The starting design is a 79-residue minibinder that lays two helices against a largely loop-built surface of its target, a DUF413 domain-containing protein from Gammaproteobacteria. Every structure and binding effect described here is computed, not measured in a laboratory.

Target: MKTEIRKGVSQFYDDANFPRGFNRSGEFSVAESNILTDYGLTLKKLADGSLMPENPEEKQFADVCAQKLEAETQVERAWQKYISLTTTPKKFQSIYGSHRPNDDFEYSSSDDLDDL

Starting binder: GPLLALLRRIEAKLRDLRRRRIDAFRKYIFYKRAAEITGSEEAALDAQYSYDLGNNLTYRFDRLARFYIIVLRAYIASQ

The binder's second helix runs along an early loop of the target, with Glu42 and Asp46 meeting target arginines and Tyr49, Leu53 and Asn56 lying against target Tyr13. Its far end and much of the first helix meet the target's acidic tail. Each mutant alters the template, meaning the best binder so far.

We begin with Leu6His and Asp46Asn. Leu6 rests on target Leu116, and Asp46 forms salt bridges with target Arg20 and Arg24. The pair is predicted to weaken binding greatly, and the mutant has no reliable placement. Asparagine keeps aspartate's shape without its charge, so lost attraction is a plausible cause, though histidine also makes a greasy contact more polar.

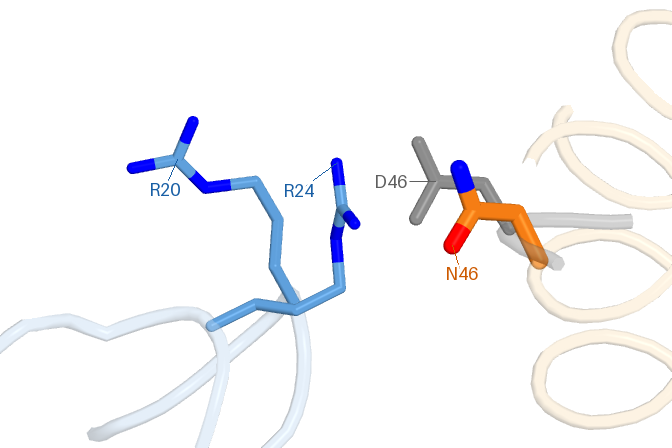
Asp46Asn beside target Arg20 and Arg24, with the old side chain gray, the new one orange and target residues blue. Here and below, any dashes link polar atoms that lie close in one sampled model; the text goes by what most predictions agree on, which may be fewer bonds.

Arg9Gln changes a residue that grazes target Leu116, while Asp46Arg reverses the charge facing those two arginines. This is predicted to be very harmful, again leaving the binder's position uncertain. Repulsion is likely, and both mutants lacking Asp46 suggest that an acid belongs there.

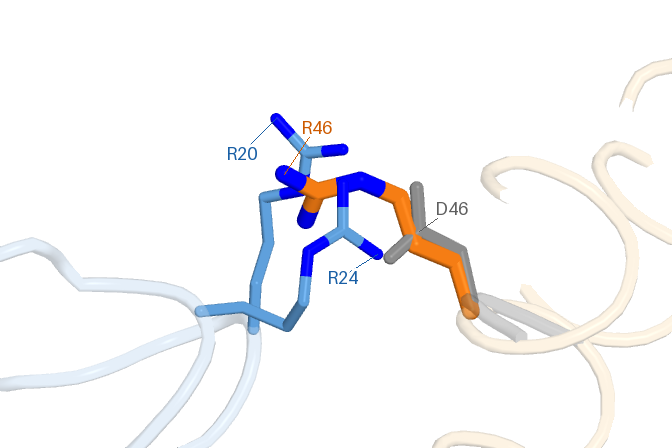
Asp46Arg, laid onto the template's pose, with target Arg20 and Arg24.

In the first helix, Arg20Gly removes a salt bridge to target Asp15, and Lys27Ile replaces a faint contact with target Pro19. Binding is predicted to weaken sharply, with no dependable docking. Glycine gives up the charge pair and tends to loosen helices, making it the likelier culprit.

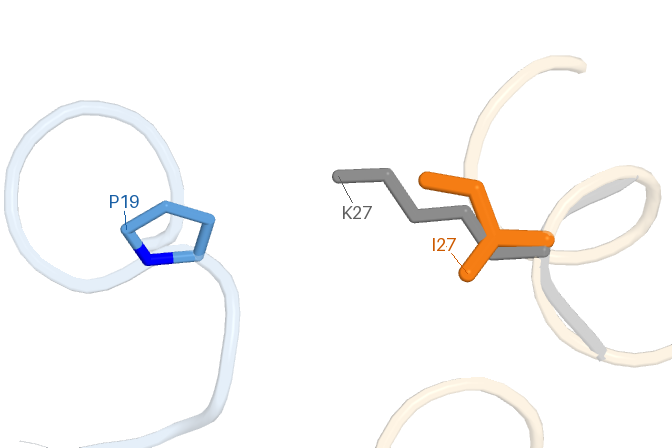
Lys27Ile, laid onto the template's pose, near target Pro19.

Next come Glu11Arg, at a position with no lasting target contact, and Tyr49Phe, whose ring lies against target Tyr13, Arg20 and Gly21. Together they are predicted to strengthen binding, and both enter the template. Phe49 keeps those neighbours and adds target Pro19, while Arg11 stays clear. A ring without a hydroxyl may nestle better here, although the added positive charge could also matter.

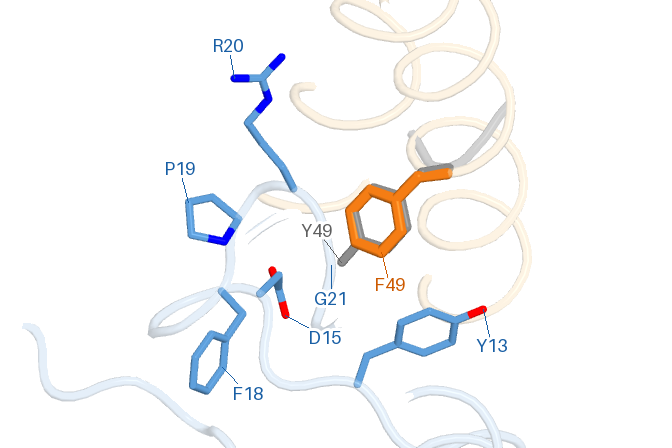
Tyr49Phe among target Tyr13, Asp15, Phe18, Pro19, Arg20 and Gly21.

Leu17His and Leu53Met replace leucines that lean on the target, the first on Asp112 and the second on Tyr13 and Asp15. The mutant is predicted to be very harmful to binding and finds no trustworthy pose. Flexible methionine may fit Tyr13 less snugly than branched leucine, but histidine could share the blame.

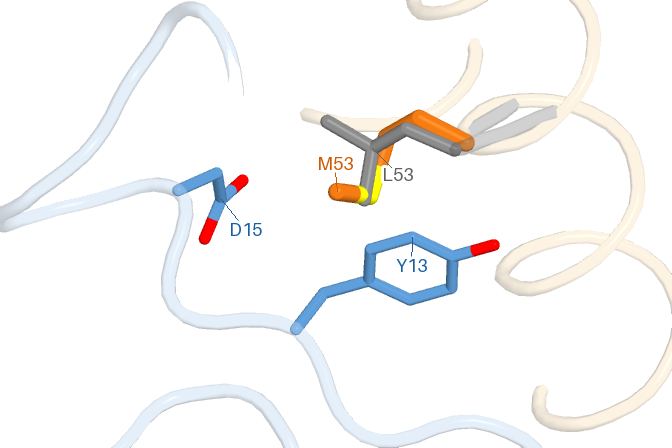
Leu53Met beside target Tyr13 and Asp15.

Asp16Ala trims a residue that now only brushes target Tyr107, and Phe49Glu replaces the ring set against target Tyr13, Pro19, Arg20 and Gly21. The change is predicted to weaken binding severely, and no clear arrangement emerges. Even with an arginine nearby, a carboxylate is probably a poor stand-in for a broad nonpolar face.

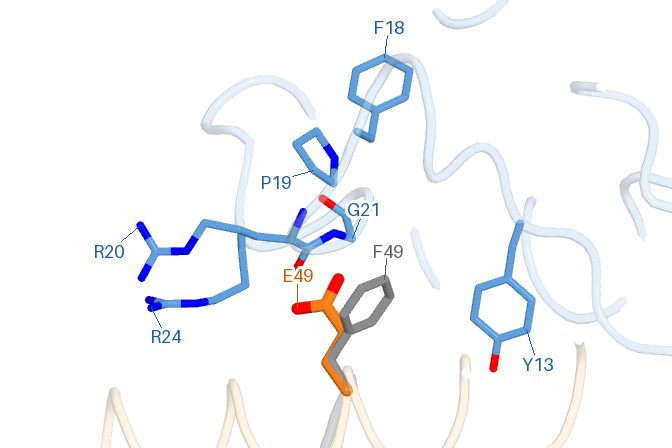
Phe49Glu, laid onto the template's pose, among target Tyr13, Phe18, Pro19, Arg20, Gly21 and Arg24.

Now take Tyr59Phe and Arg60His. Tyr59 touches target Ser10. Arg60 reaches toward the target's tail, hydrogen bonding to the backbone of Ser109 and Ser110 and pairing with Asp112. These substitutions are predicted to be helpful, and both are kept. His60 hydrogen bonds to target Ser10 instead, Phe59 touches both Val9 and Ser10, and the pose shifts. Binder Arg9 gains a salt bridge to target Asp112 and Glu42 gains one to target Arg20, while Lys13 loses its bridge to target Asp115. Releasing the tail at position 60 may let the helix settle better on the early loop.

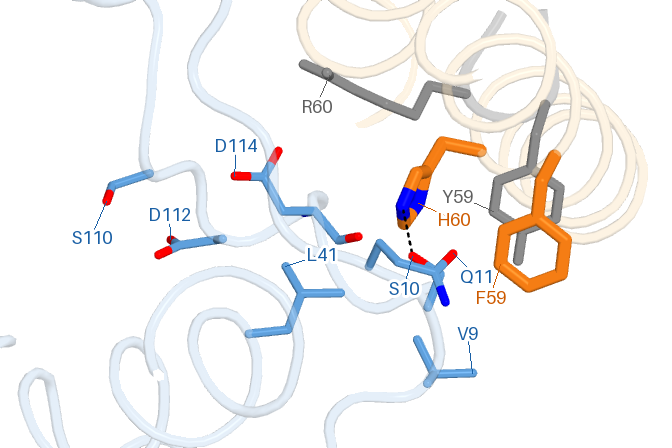
Arg60His and Tyr59Phe with target Val9, Ser10, Gln11, Leu41, Ser110, Asp112 and Asp114.

Asp16Glu lengthens a residue that at this point has no lasting contact, and His60Glu changes the partner of target Ser10. The result is predicted to strengthen binding and becomes the template. Glu60 retains the hydrogen bond, and Glu16 skims target Phe105 and Ser109. Binder Asn56 trades a bond to target Ser10 for contact with Gln11, and Arg63 gains a bond to the backbone of target Asp114. A carboxylate may be the better acceptor for the serine hydroxyl, but the credit cannot be divided.

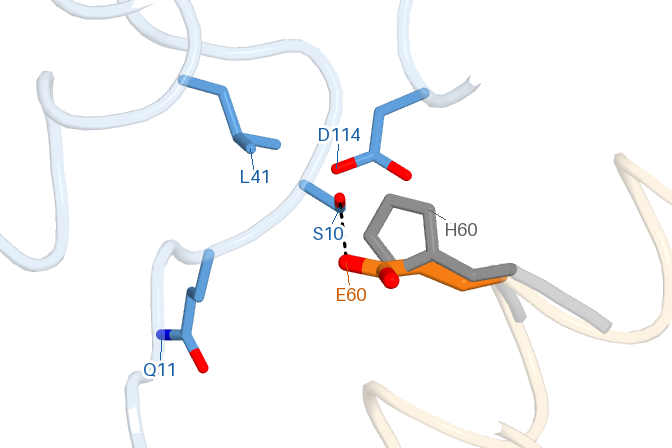
His60Glu with target Ser10, Gln11, Leu41 and Asp114.

Leu4Ala and Ala12Pro both fall at positions without a steady target partner. They are predicted to be harmless, offering no gain, so the template stays. Neither new residue engages the target, though the pose shifts and binder Arg63 loses its backbone bonds to target Asp114 and Leu116. Those bonds appear dispensable.

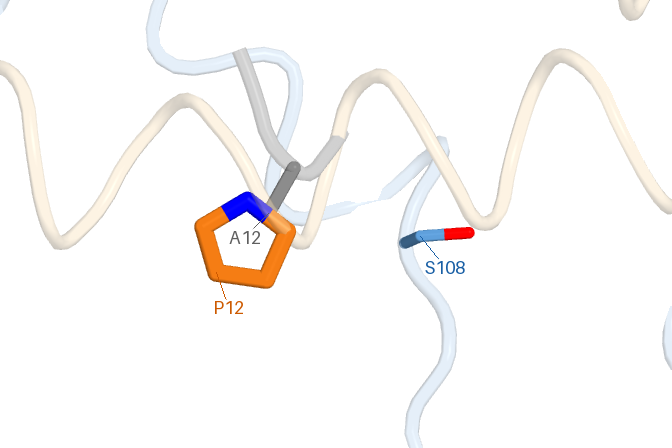
Ala12Pro near target Ser108.

Ala12Pro returns with Arg33Ile, another position away from the interface. Binding is predicted to stay about the same. Both remain out of contact, and in a shifted pose Arg63 loses the same bonds, while binder Arg20 reaches the backbone of target Ser108 and Phe67 meets target Leu113. The tail seems able to exchange one set of contacts for another.

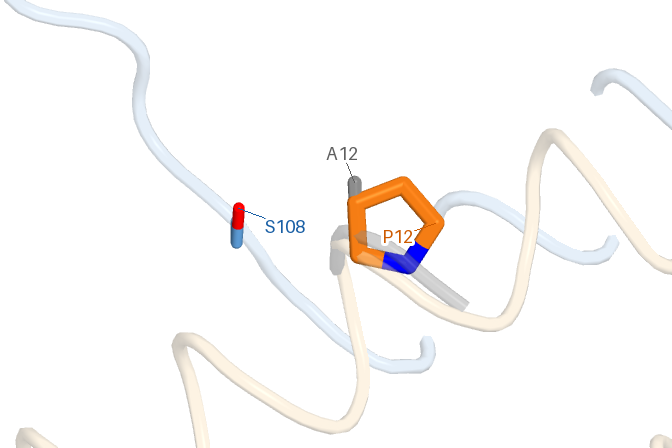
Ala12Pro, from the mutant with Arg33Ile, near target Ser108.

Ala12Pro is then combined with Phe67Leu, which shrinks a side chain resting on target Leu116. This too is predicted to be harmless. Leu67 only grazes target Leu113 and Leu116, and Arg63 loses its bond to the latter, suggesting that close packing here is optional. Proline usually disrupts helices, so its tolerance at position 12 deserves caution.

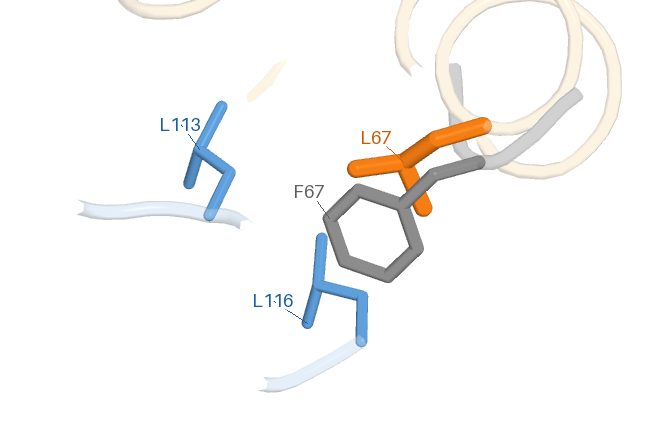
Phe67Leu beside target Leu113 and Leu116.

Arg18Glu and Gln48Glu make the binder more negative at two sites that hold no target residue. The pair is predicted to leave binding essentially unchanged. Neither glutamate finds a partner, so charge at these sites seems to matter little.

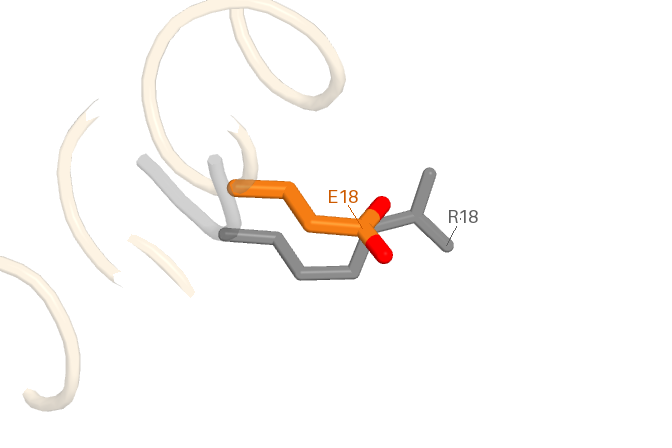
Arg18Glu, with no target residue close enough to draw.

Arg15His alters another noncontacting residue, while Glu42Leu removes salt bridges to target Arg20 and Arg24. The mutant is predicted to be neutral. His15 stays free, and as the pose shifts, Leu42 lies against target Arg24 while binder Leu45 loses that contact. Asp46 may supply enough charge by itself.

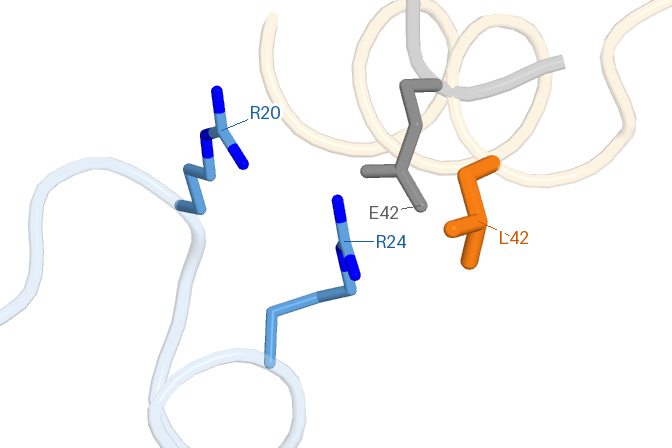
Glu42Leu with target Arg20 and Arg24.

Phe49Tyr and Glu60Arg restore two starting residues, replacing the ring against target Tyr13 and Pro19 and the hydrogen bond to target Ser10. They are predicted to weaken binding greatly. Tyr49 keeps the ring's contacts and adds a bond to the backbone of target Phe18. Arg60 returns to target Ser110 and Asp112, and the pose shifts, reviving old tail contacts while binder Glu42 loses target Arg20 and Asn56 loses its packing against target Gln11. Arginine may pull the binder into a poorer arrangement, though tyrosine could contribute. Extra salt bridges and hydrogen bonds need not mean a better design.

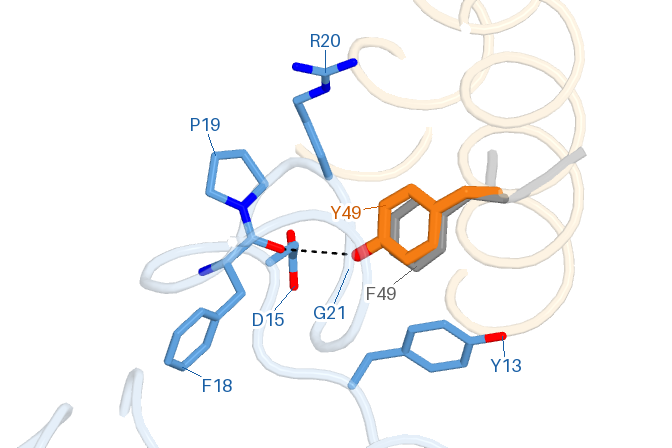
Phe49Tyr among target Tyr13, Asp15, Phe18, Pro19, Arg20 and Gly21.

Leu45Tyr and Asp52Tyr put rings where leucine lies against target Arg24 and aspartate brushes target Tyr13. This is predicted to be harmful. Tyr45 keeps Arg24 and bonds to the backbone of target Arg20, and Tyr52 still makes only a glancing contact. Binder Asp46 loses its bridge to Arg24, so the added bulk may disturb a more valuable interaction.

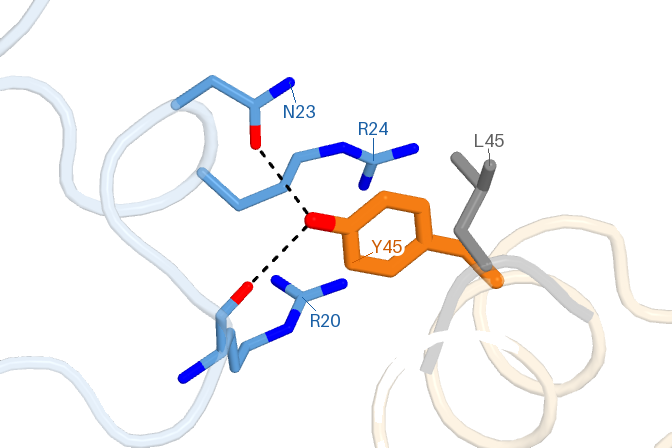
Leu45Tyr with target Arg20, Asn23 and Arg24.

Glu16Gln neutralizes the residue skimming target Phe105 and Ser109, and Glu42Asp shortens the acid bridging target Arg20 and Arg24. Binding is predicted to change little. Gln16 brushes target Ser108, and Asp42 holds only Arg24, again suggesting that position 42 is forgiving.

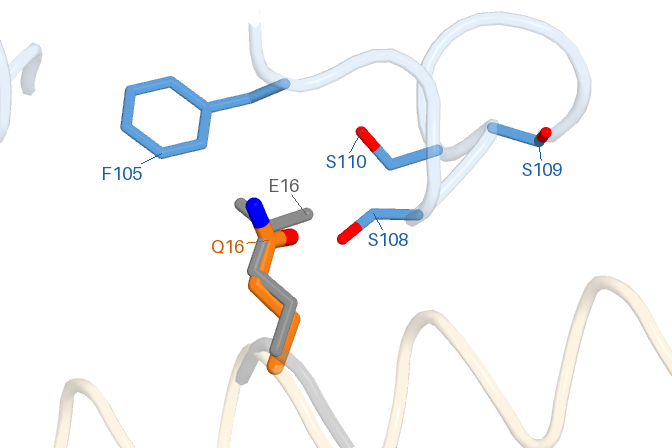
Glu16Gln near target Phe105, Ser108, Ser109 and Ser110.

Glu16Asp shortens that same neighbour of target Phe105 and Ser109, and Leu45Phe enlarges the leucine on target Arg24. The combination is predicted to weaken binding. Asp16 sits close to the like charge of target Glu106, and Phe45 makes only slight contact with Arg24. Either could hurt, and both rings tried at position 45 accompany a setback.

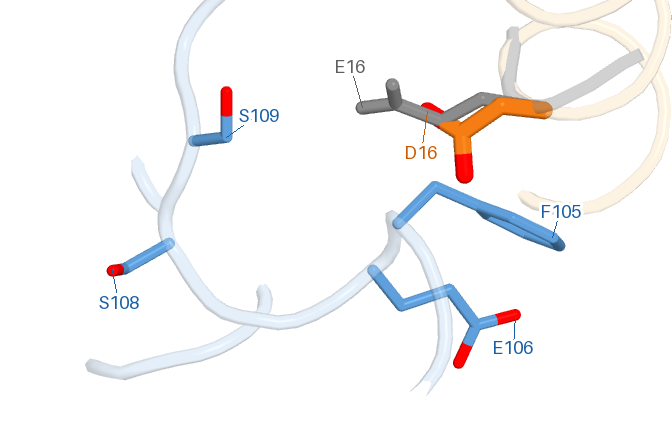
Glu16Asp near target Phe105, Glu106, Ser108 and Ser109.

Phe49Met and Leu53Met replace the residues that share target Tyr13, the former also covering target Pro19 to Gly21 and the latter touching target Asp15. They are predicted to be very harmful, leaving no credible bound pose. Greasiness alone seems insufficient, probably because this patch needs the shapes of a ring and a branched chain.

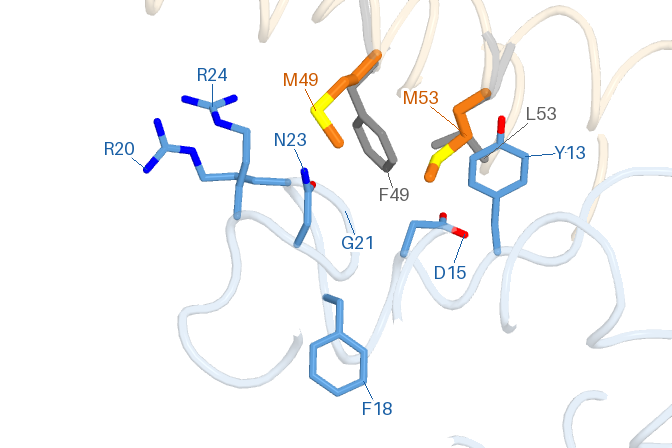
Phe49Met and Leu53Met, laid onto the template's pose, among target Tyr13, Asp15, Phe18, Arg20, Gly21, Asn23 and Arg24.

The best design overall carries Glu11Arg, Asp16Glu, Tyr49Phe, Tyr59Phe and Arg60Glu. It is predicted to bind far better than the start, with a confidently modelled interface.

Final binder: GPLLALLRRIRAKLRELRRRRIDAFRKYIFYKRAAEITGSEEAALDAQFSYDLGNNLTFEFDRLARFYIIVLRAYIASQ

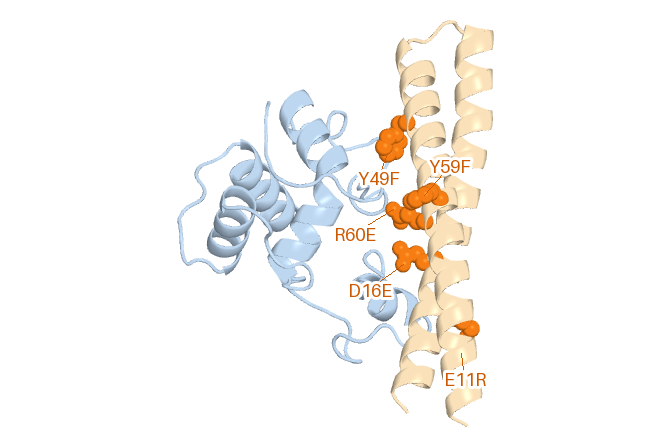
The final complex, with the target pale blue, the binder pale orange and side chains that differ from the start as orange spheres.

What does this target want? Substitutions came in pairs, so each assignment is an inference, but the predictions favor a firm hold on its early loop. That means phenylalanine at binder position 49 and leucine at 53 around target Tyr13, with Asn56 bonding to the backbone of target Gln11. They favor an acid at 46 facing target Arg20 and Arg24, leucine at 45 beside it, and the binder's Arg20 opposite target Asp15. At target Ser10, they favor phenylalanine at 59 and a hydrogen-bonding partner at 60, with glutamate in the best design.

Positions 42 and 67 and the tail bonds of Arg63 look more flexible. The predictions argue against removing the charge at 46, glycine at 20, glutamate at 49, methionine at 49 or 53, rings at 45, an aspartate at 16 close to target Glu106, and an arginine at 60 that reaches for the tail.